# Side-chain replacements in a nanobody against pilin

The target is pilin from Gammaproteobacteria: MAKSQVSRAVSESGSLKTVIEDCLNNGKTTVGEAAGECAIGATGSNILDGAAQSGETLAAGTGVPQVTLANTGAATIVATFGNSASTALKSTPTTVTWTRTTDGTWTCESTAAEKYNSSACPAA

The starting nanobody, numbered sequentially rather than by an antibody scheme, is: QVQLQESGGGLVQAGGSLRLSCAVSGITAENYYAYWYRQAPGKQRELVAIILSLDNTVYADSAKGRFTISRDNTKNTVYLQMDNLKPEDTAVYYCNARRRGTEYWGQGTQVTVSS

This is the structural model for those sequences.
């Protein structure tokens, strides 16, 4: 249960990389729904916590990863386990974080126990 | 070698504030996630707060709204600002850093909140 949910969180949060790349290519460095801001458009996940950041309507019992952009081109996507996630991932706050460097490289790290992580998103 | 050294603990009356510091050496600033844990007598160690990339923060329910984790990259120091302290916050507070699957721990600093 927990291992598959970590893999799911990695995929769900990683899918946001494309919208972030588009936003940064257009000079948008603030997340939001206003003109000139980066609209993330994330779909709610029943294994994550997190409020909508750009006006998305989320189904009850779902959350979205939290995106932070910097005007340097750095970015993060932080997925925090919640809602229907396994108690193994919720008894202590647990996250999957994608990080974009200023030169455009994405890496993934997880604060979950190592046995739940994949090689694509190793322990922090 | 990586070293973490906590400071700022002490005795404070309920409702008061303390700021804990964790001086980190041996790892370049921003190359690690930082954590604060606490352990009260007779209890298991529990997570209080995490600071991640781009200073994103995550808090345990017991800390939300009262504690703030932060860091100063120029000093390679991680902080825990604790406000509105309660007797149940009495514990040894530990700084922890994680990098590439390796954990590093400080020695802990005692926080005692009197009624």

All structures and binding effects described here are computed predictions, not measurements.

## N56Y and R100Y

Together, N56Y and R100Y are predicted to be harmless, with no clear gain. In the binder's CDR2 loop, N56 hydrogen-bonds to target T68 and T76 and rests against V78. Tyrosine loses both bonds but touches target Q66 and V78. In CDR3, R100 only grazes target A124, whereas Y100 makes a backbone hydrogen bond to target E109. Gains and losses may cancel. The starting design remains the incumbent, the best design so far.

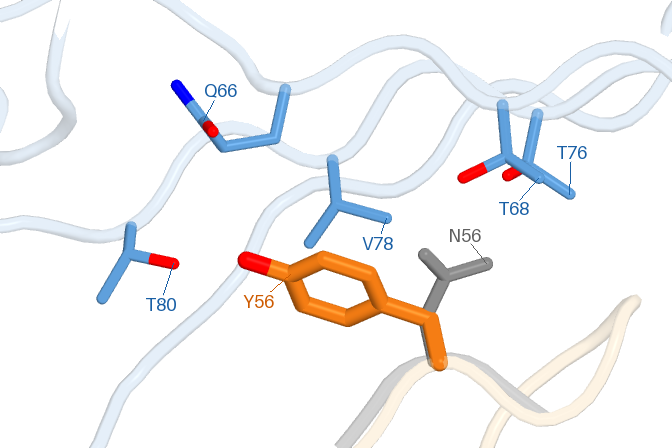
N56Y near target Q66, T68, T76, V78 and T80, with the old side chain gray, the new one orange and target residues blue. Here and below, any dashes link polar atoms that lie close in one sampled model; some don't hold up in repeat predictions, and the text doesn't count them.

## S53P

With S53P in CDR2, the modelled interface improves. Serine hydrogen-bonds to target T99, while proline merely brushes T76 and T99, so the contacts do not explain the gain. Proline restricts the backbone and may favor a suitable loop shape. This mutant becomes the incumbent.

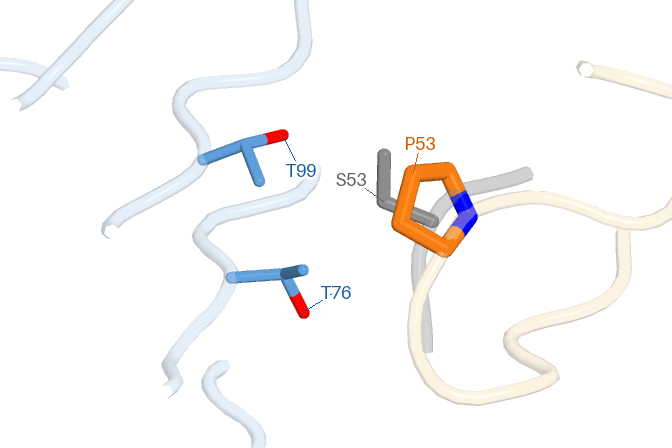
S53P beside target T76 and T99.

## R98Y

The CDR3 replacement R98Y is predicted to be very harmful. R98 has only a marginal contact with target A124, yet the mutant cannot be placed reliably on pilin. The arginine may support its own loop in a way that a rigid, uncharged ring cannot. It is retained.

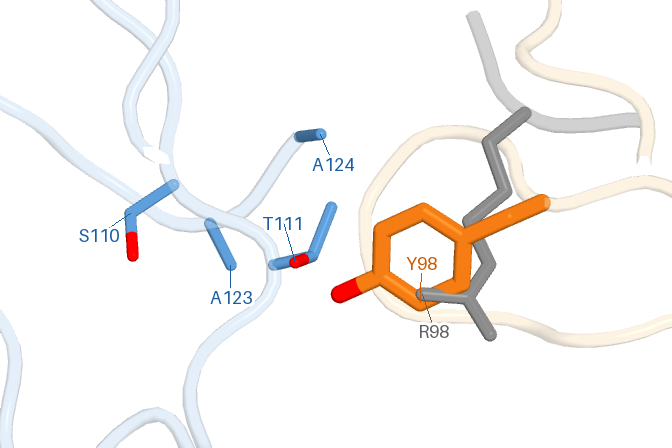
R98Y with target S110, T111, A123 and A124.

## V58W and R98V

A mutant carrying V58W and R98V is much less likely to bind, by the model. In the incumbent, V58 of CDR2 lies against target P93 and T95, and R98 skims A124. The mutant has no dependable binding orientation. Tryptophan may crowd the valine's site, but the second replacement could equally be responsible. Neither is kept.

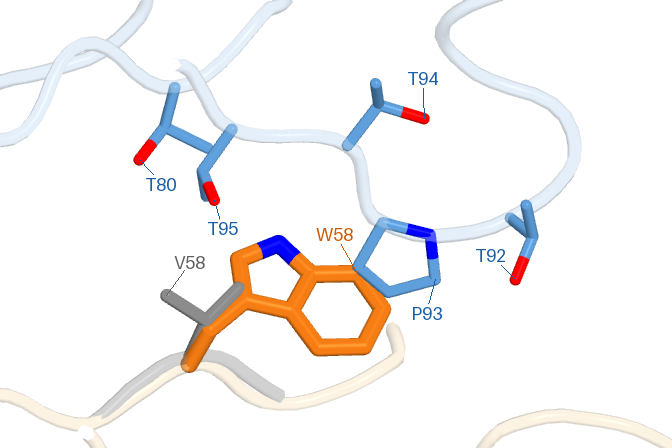
V58W, laid onto the earlier design's pose, near target T80, T92, P93, T94 and T95.

## L54V

Under L54V, the modelled interface deteriorates sharply. L54 of CDR2 nestles against target T68, A74, A75 and T76, whose methyl groups suit a nonpolar partner. With valine, the model finds no convincing complex. Although also hydrophobic, valine is shorter and branches next to the backbone, so it probably cannot cover this patch. Leucine stays.

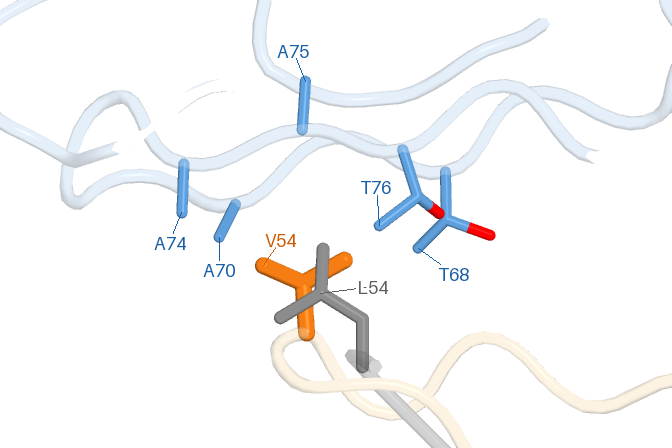
L54V with target T68, A70, A74, A75 and T76.

## V58T

V58T is predicted to be strongly harmful. Valine contacts target P93 and T95, whereas the threonine mutant has no trustworthy placement. The two side chains are nearly the same shape, with a hydroxyl replacing a methyl, which suggests that this site needs nonpolar character. Valine is retained.

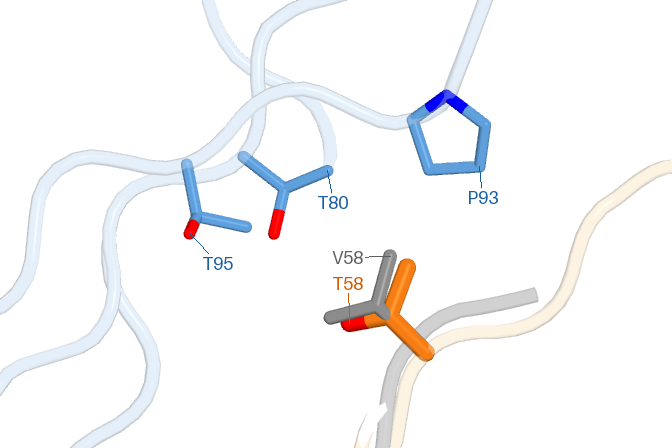
V58T near target T80, P93 and T95.

## Y33V and Y59M

Combining Y33V and Y59M makes the nanobody far less likely to bind, by the model. Y33 of CDR1 hydrogen-bonds to target E109 and lies against E109 and A124. Valine lacks both the hydroxyl and the reach, and scarcely meets either residue. Binder position 59 in CDR2 grazes target P93 before and after. The lost Y33 contacts are the likelier cause, though the replacements are not separated. Both are dropped.

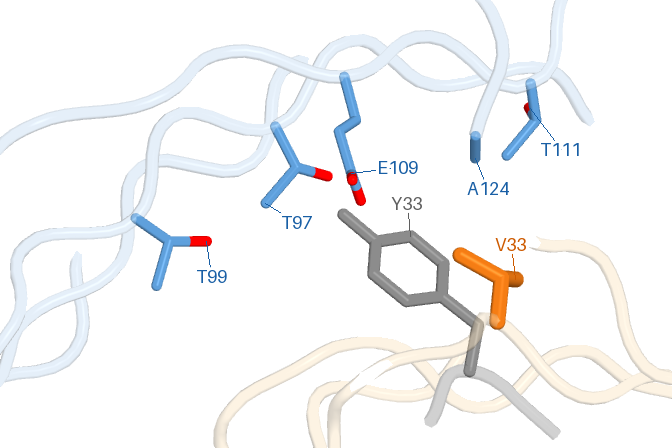
Y33V with target T97, T99, E109, T111 and A124.

## P53L

The modelled interface deteriorates severely with P53L. Proline sits lightly against target T76 and T99, but the leucine mutant finds no reliable position on pilin. Leucine may be too bulky here, and it also removes proline's backbone restraint. The incumbent stands.

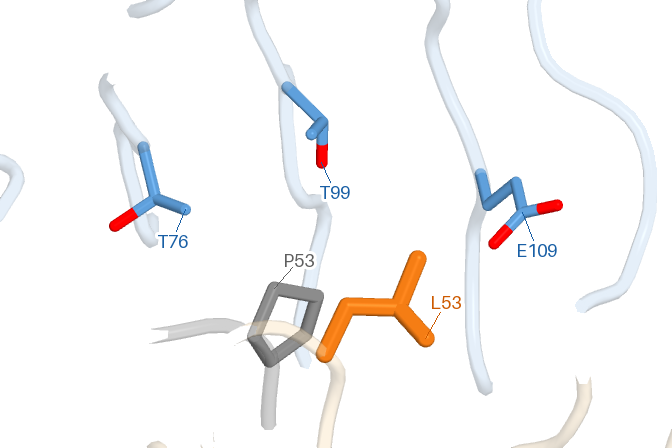
P53L near target T76, T99 and E109.

## P53Q and Y59L

The pair P53Q and Y59L is predicted to be harmful. Glutamine makes fuller contact with target T99 than proline does, and L59, like Y59, only brushes target P93. Elsewhere, binder Y33 loses its packing against target E109. A longer residue at 53 may shift its neighbors, but Y59L could contribute. Neither is carried forward.

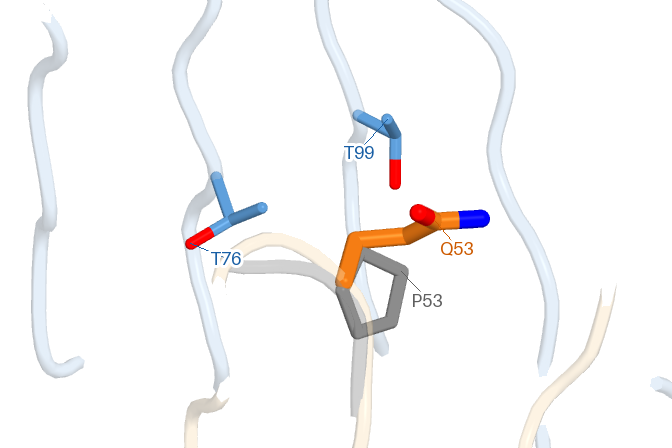
P53Q beside target T76 and T99.

## T28D and N31S

With T28D and N31S in CDR1, the nanobody is more likely to bind, by the model. Neither position contacts the target consistently, before or after, so any effect is presumably indirect, perhaps through loop shape. Both replacements enter the incumbent, their separate contributions unknown.

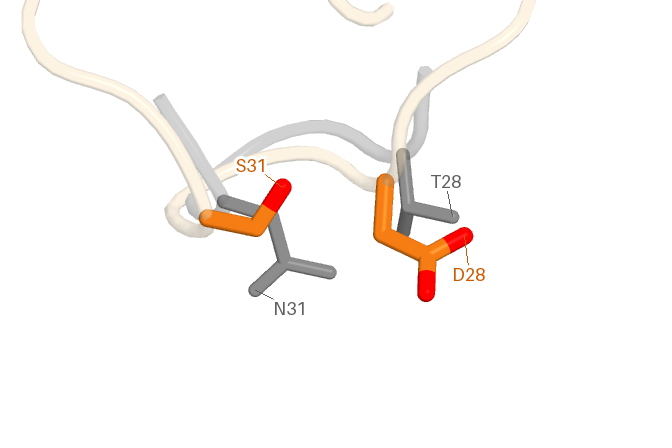
T28D and N31S, with no target residue close enough to be drawn.

## L54N

L54N is predicted to do great harm. Leucine's contacts with target T68, A74, A75 and T76 give way to an uncertain complex. Asparagine branches at the same point as leucine but is polar. Taken with L54V, this suggests that the patch needs both reach and a hydrophobic surface. L54 is kept.

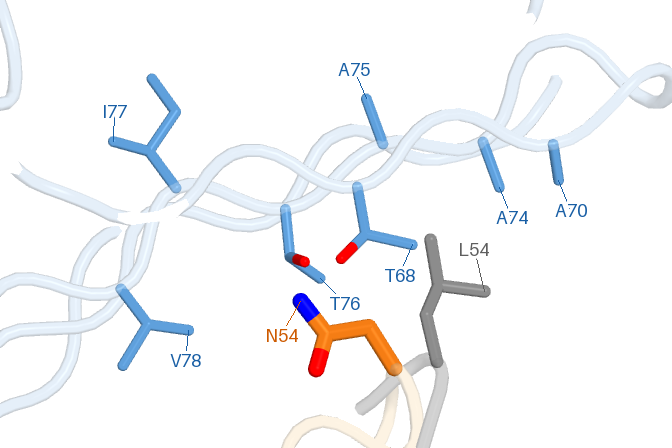
L54N, laid onto the earlier design's pose, with target T68, A70, A74, A75, T76, I77 and V78.

## S31N and P53S

When S31N and P53S restore two starting residues, the modelled interface deteriorates. Binder position 31 still has no lasting target contact, while S53 regains the hydrogen bond to target T99 that proline lacks. The result agrees with the earlier preference for proline over serine, although S31N may contribute. That bond evidently does not ensure a better design, and the incumbent is unchanged.

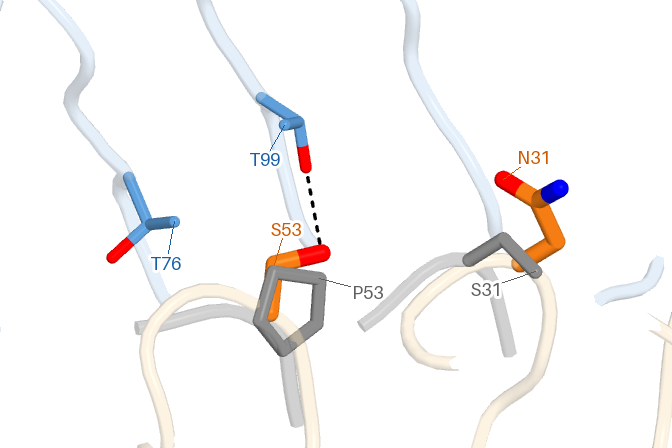
P53S and S31N, with target T76 and T99.

## Y35V and R98Y

The mutant with Y35V and R98Y is far less likely to bind, by the model. Y35 of CDR1 lightly touches target T111 and A124, and R98 grazes A124. After replacement, no credible arrangement emerges. Because R98Y alone already has this effect, little can be learned about Y35V. Both are discarded.

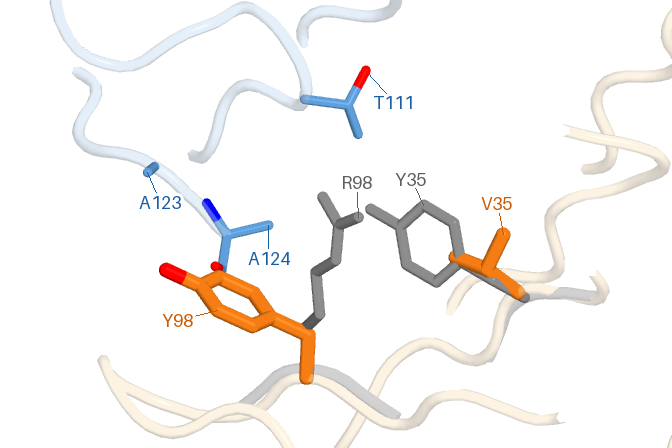
R98Y and Y35V, laid onto the earlier design's pose, near target T111, A123 and A124.

## A34G

A34G in CDR1 is predicted to be helpful. Neither residue has a persistent target contact, so the interface offers no direct explanation. Removing the methyl group frees the backbone and might let neighboring binder Y33 settle differently. The mutant becomes the incumbent.

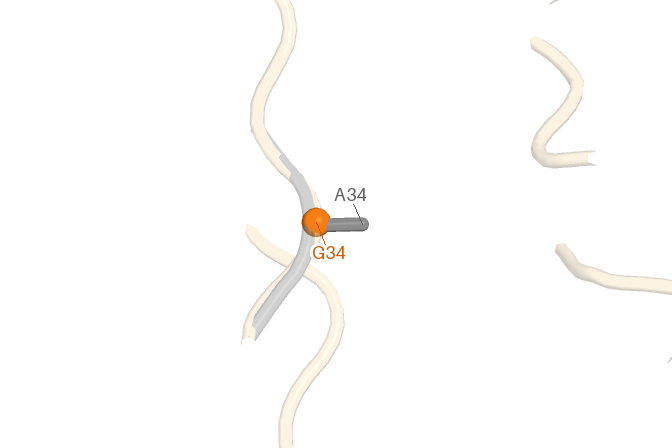
A34G, with no target residue near enough to be drawn.

## L52P

With L52P, the modelled interface deteriorates greatly. L52 of CDR2 makes a hydrophobic contact with target V78, while the proline mutant cannot be positioned with any certainty. Proline shortens the side chain, removes a backbone NH and puts a second ring beside binder P53, any of which could disturb the loop. Leucine remains.

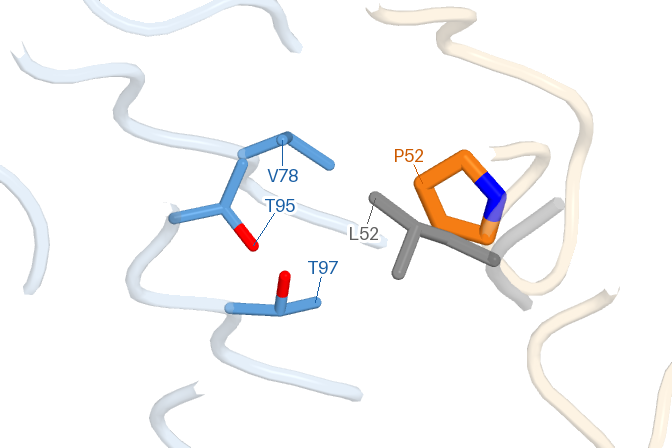
L52P with target V78, T95 and T97.

## N56W

N56W leaves the nanobody much less likely to bind, by the model. Tryptophan meets target Q66 and V78, and binder L52 gains contact with target T97, but asparagine's hydrogen bonds to target T68 and T76 disappear. The added packing apparently does not repay that loss. Tyrosine loses the same bonds in the harmless N56Y and R100Y mutant, where its smaller ring or the accompanying replacement may explain the difference. N56 is retained.

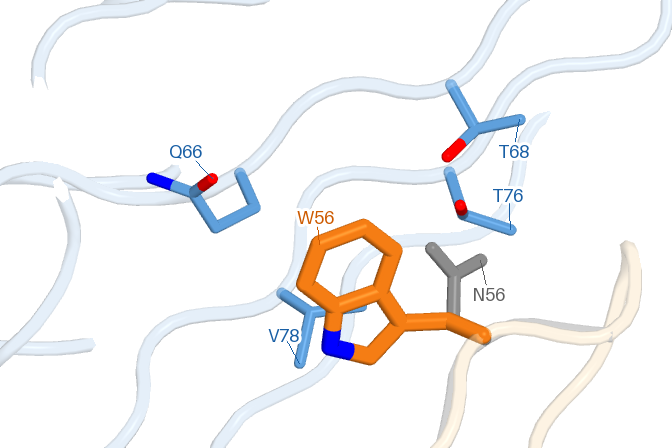
N56W near target Q66, T68, T76 and V78.

## Y33W and G101Y

Y33W with G101Y is predicted to be highly harmful. Y33 hydrogen-bonds to target E109 and by now lies against T111 and A124. Tryptophan touches all three plus T97, but loses the bond. In CDR3, G101 makes a backbone-to-backbone hydrogen bond with target A124, which Y101 exchanges for contact with P122. Binder R100 also gains contacts with target E109 and P122. Broader packing seems a poor substitute for the two bonds, though neither replacement can be blamed alone. Both are set aside.

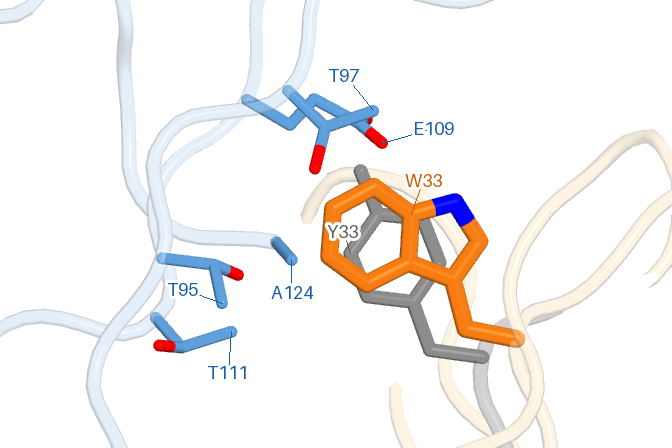
Y33W with target T95, T97, E109, T111 and A124.

## Y35T and P53D

The modelled interface improves with Y35T and P53D. T35 gives up tyrosine's faint contact with target T111. D53 both hydrogen-bonds to and rests against target T99, which proline only brushes, although its negative charge lies near target E109. Binder G101 gains a backbone bond to target A123, while L54 loses contact with target A70. The new bonds may outweigh the repulsion, but the credit cannot be divided between the replacements. Both are kept.

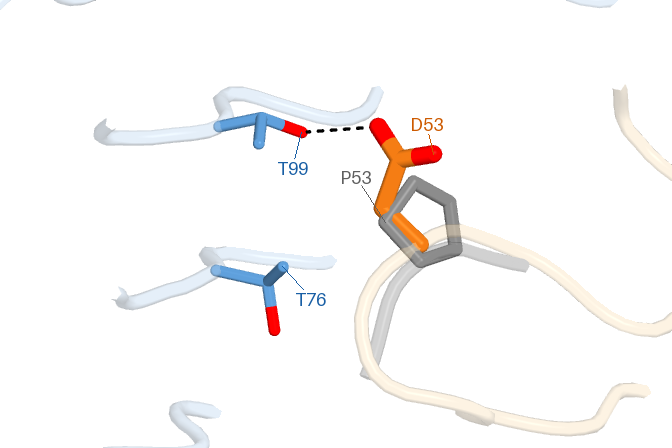
P53D beside target T76 and T99.

## What this pilin asks of a binder

The last incumbent is the best design overall. It carries T28D, N31S, A34G, Y35T and S53D, has a confidently modelled interface, and is predicted to be much more likely to bind than the starting nanobody.

Its sequence is: QVQLQESGGGLVQAGGSLRLSCAVSGIDAESYYGTWYRQAPGKQRELVAIILDLDNTVYADSAKGRFTISRDNTKNTVYLQMDNLKPEDTAVYYCNARRRGTEYWGQGTQVTVSS

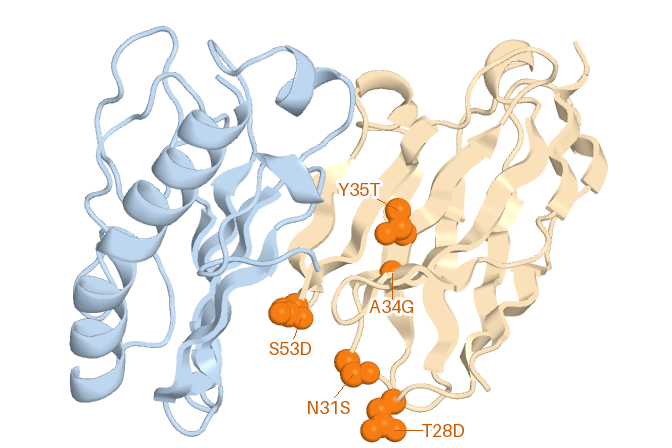
The final complex, with the target pale blue, the binder pale orange and side chains that differ from the start as orange spheres.

The predictions favor nonpolar side chains of suitable size against the target's threonine-rich strands. Binder L54 covers target T68 and A74 to T76, L52 meets V78, and V58 meets T95. Framework L47, never varied, rests on target P93. Shortening L54, making position 54 or 58 polar, and putting proline at 52 are all strongly disfavored.

Hydrogen bonds complete the modelled interface: binder Y33 to target E109, N56 to target T68 and T76, and the G101 backbone to target A123 and A124. Larger aromatic residues at these positions bring no predicted gain in the mutants tried. Beside target T99, the predictions favor a compact residue at binder position 53, either proline or, together with T35, aspartate, over leucine or the glutamine mutant.

Positions with little direct contact also matter. The predictions favor keeping binder R98 and adopting G34 and the D28 and S31 pair, possibly because they shape the loops that meet pilin.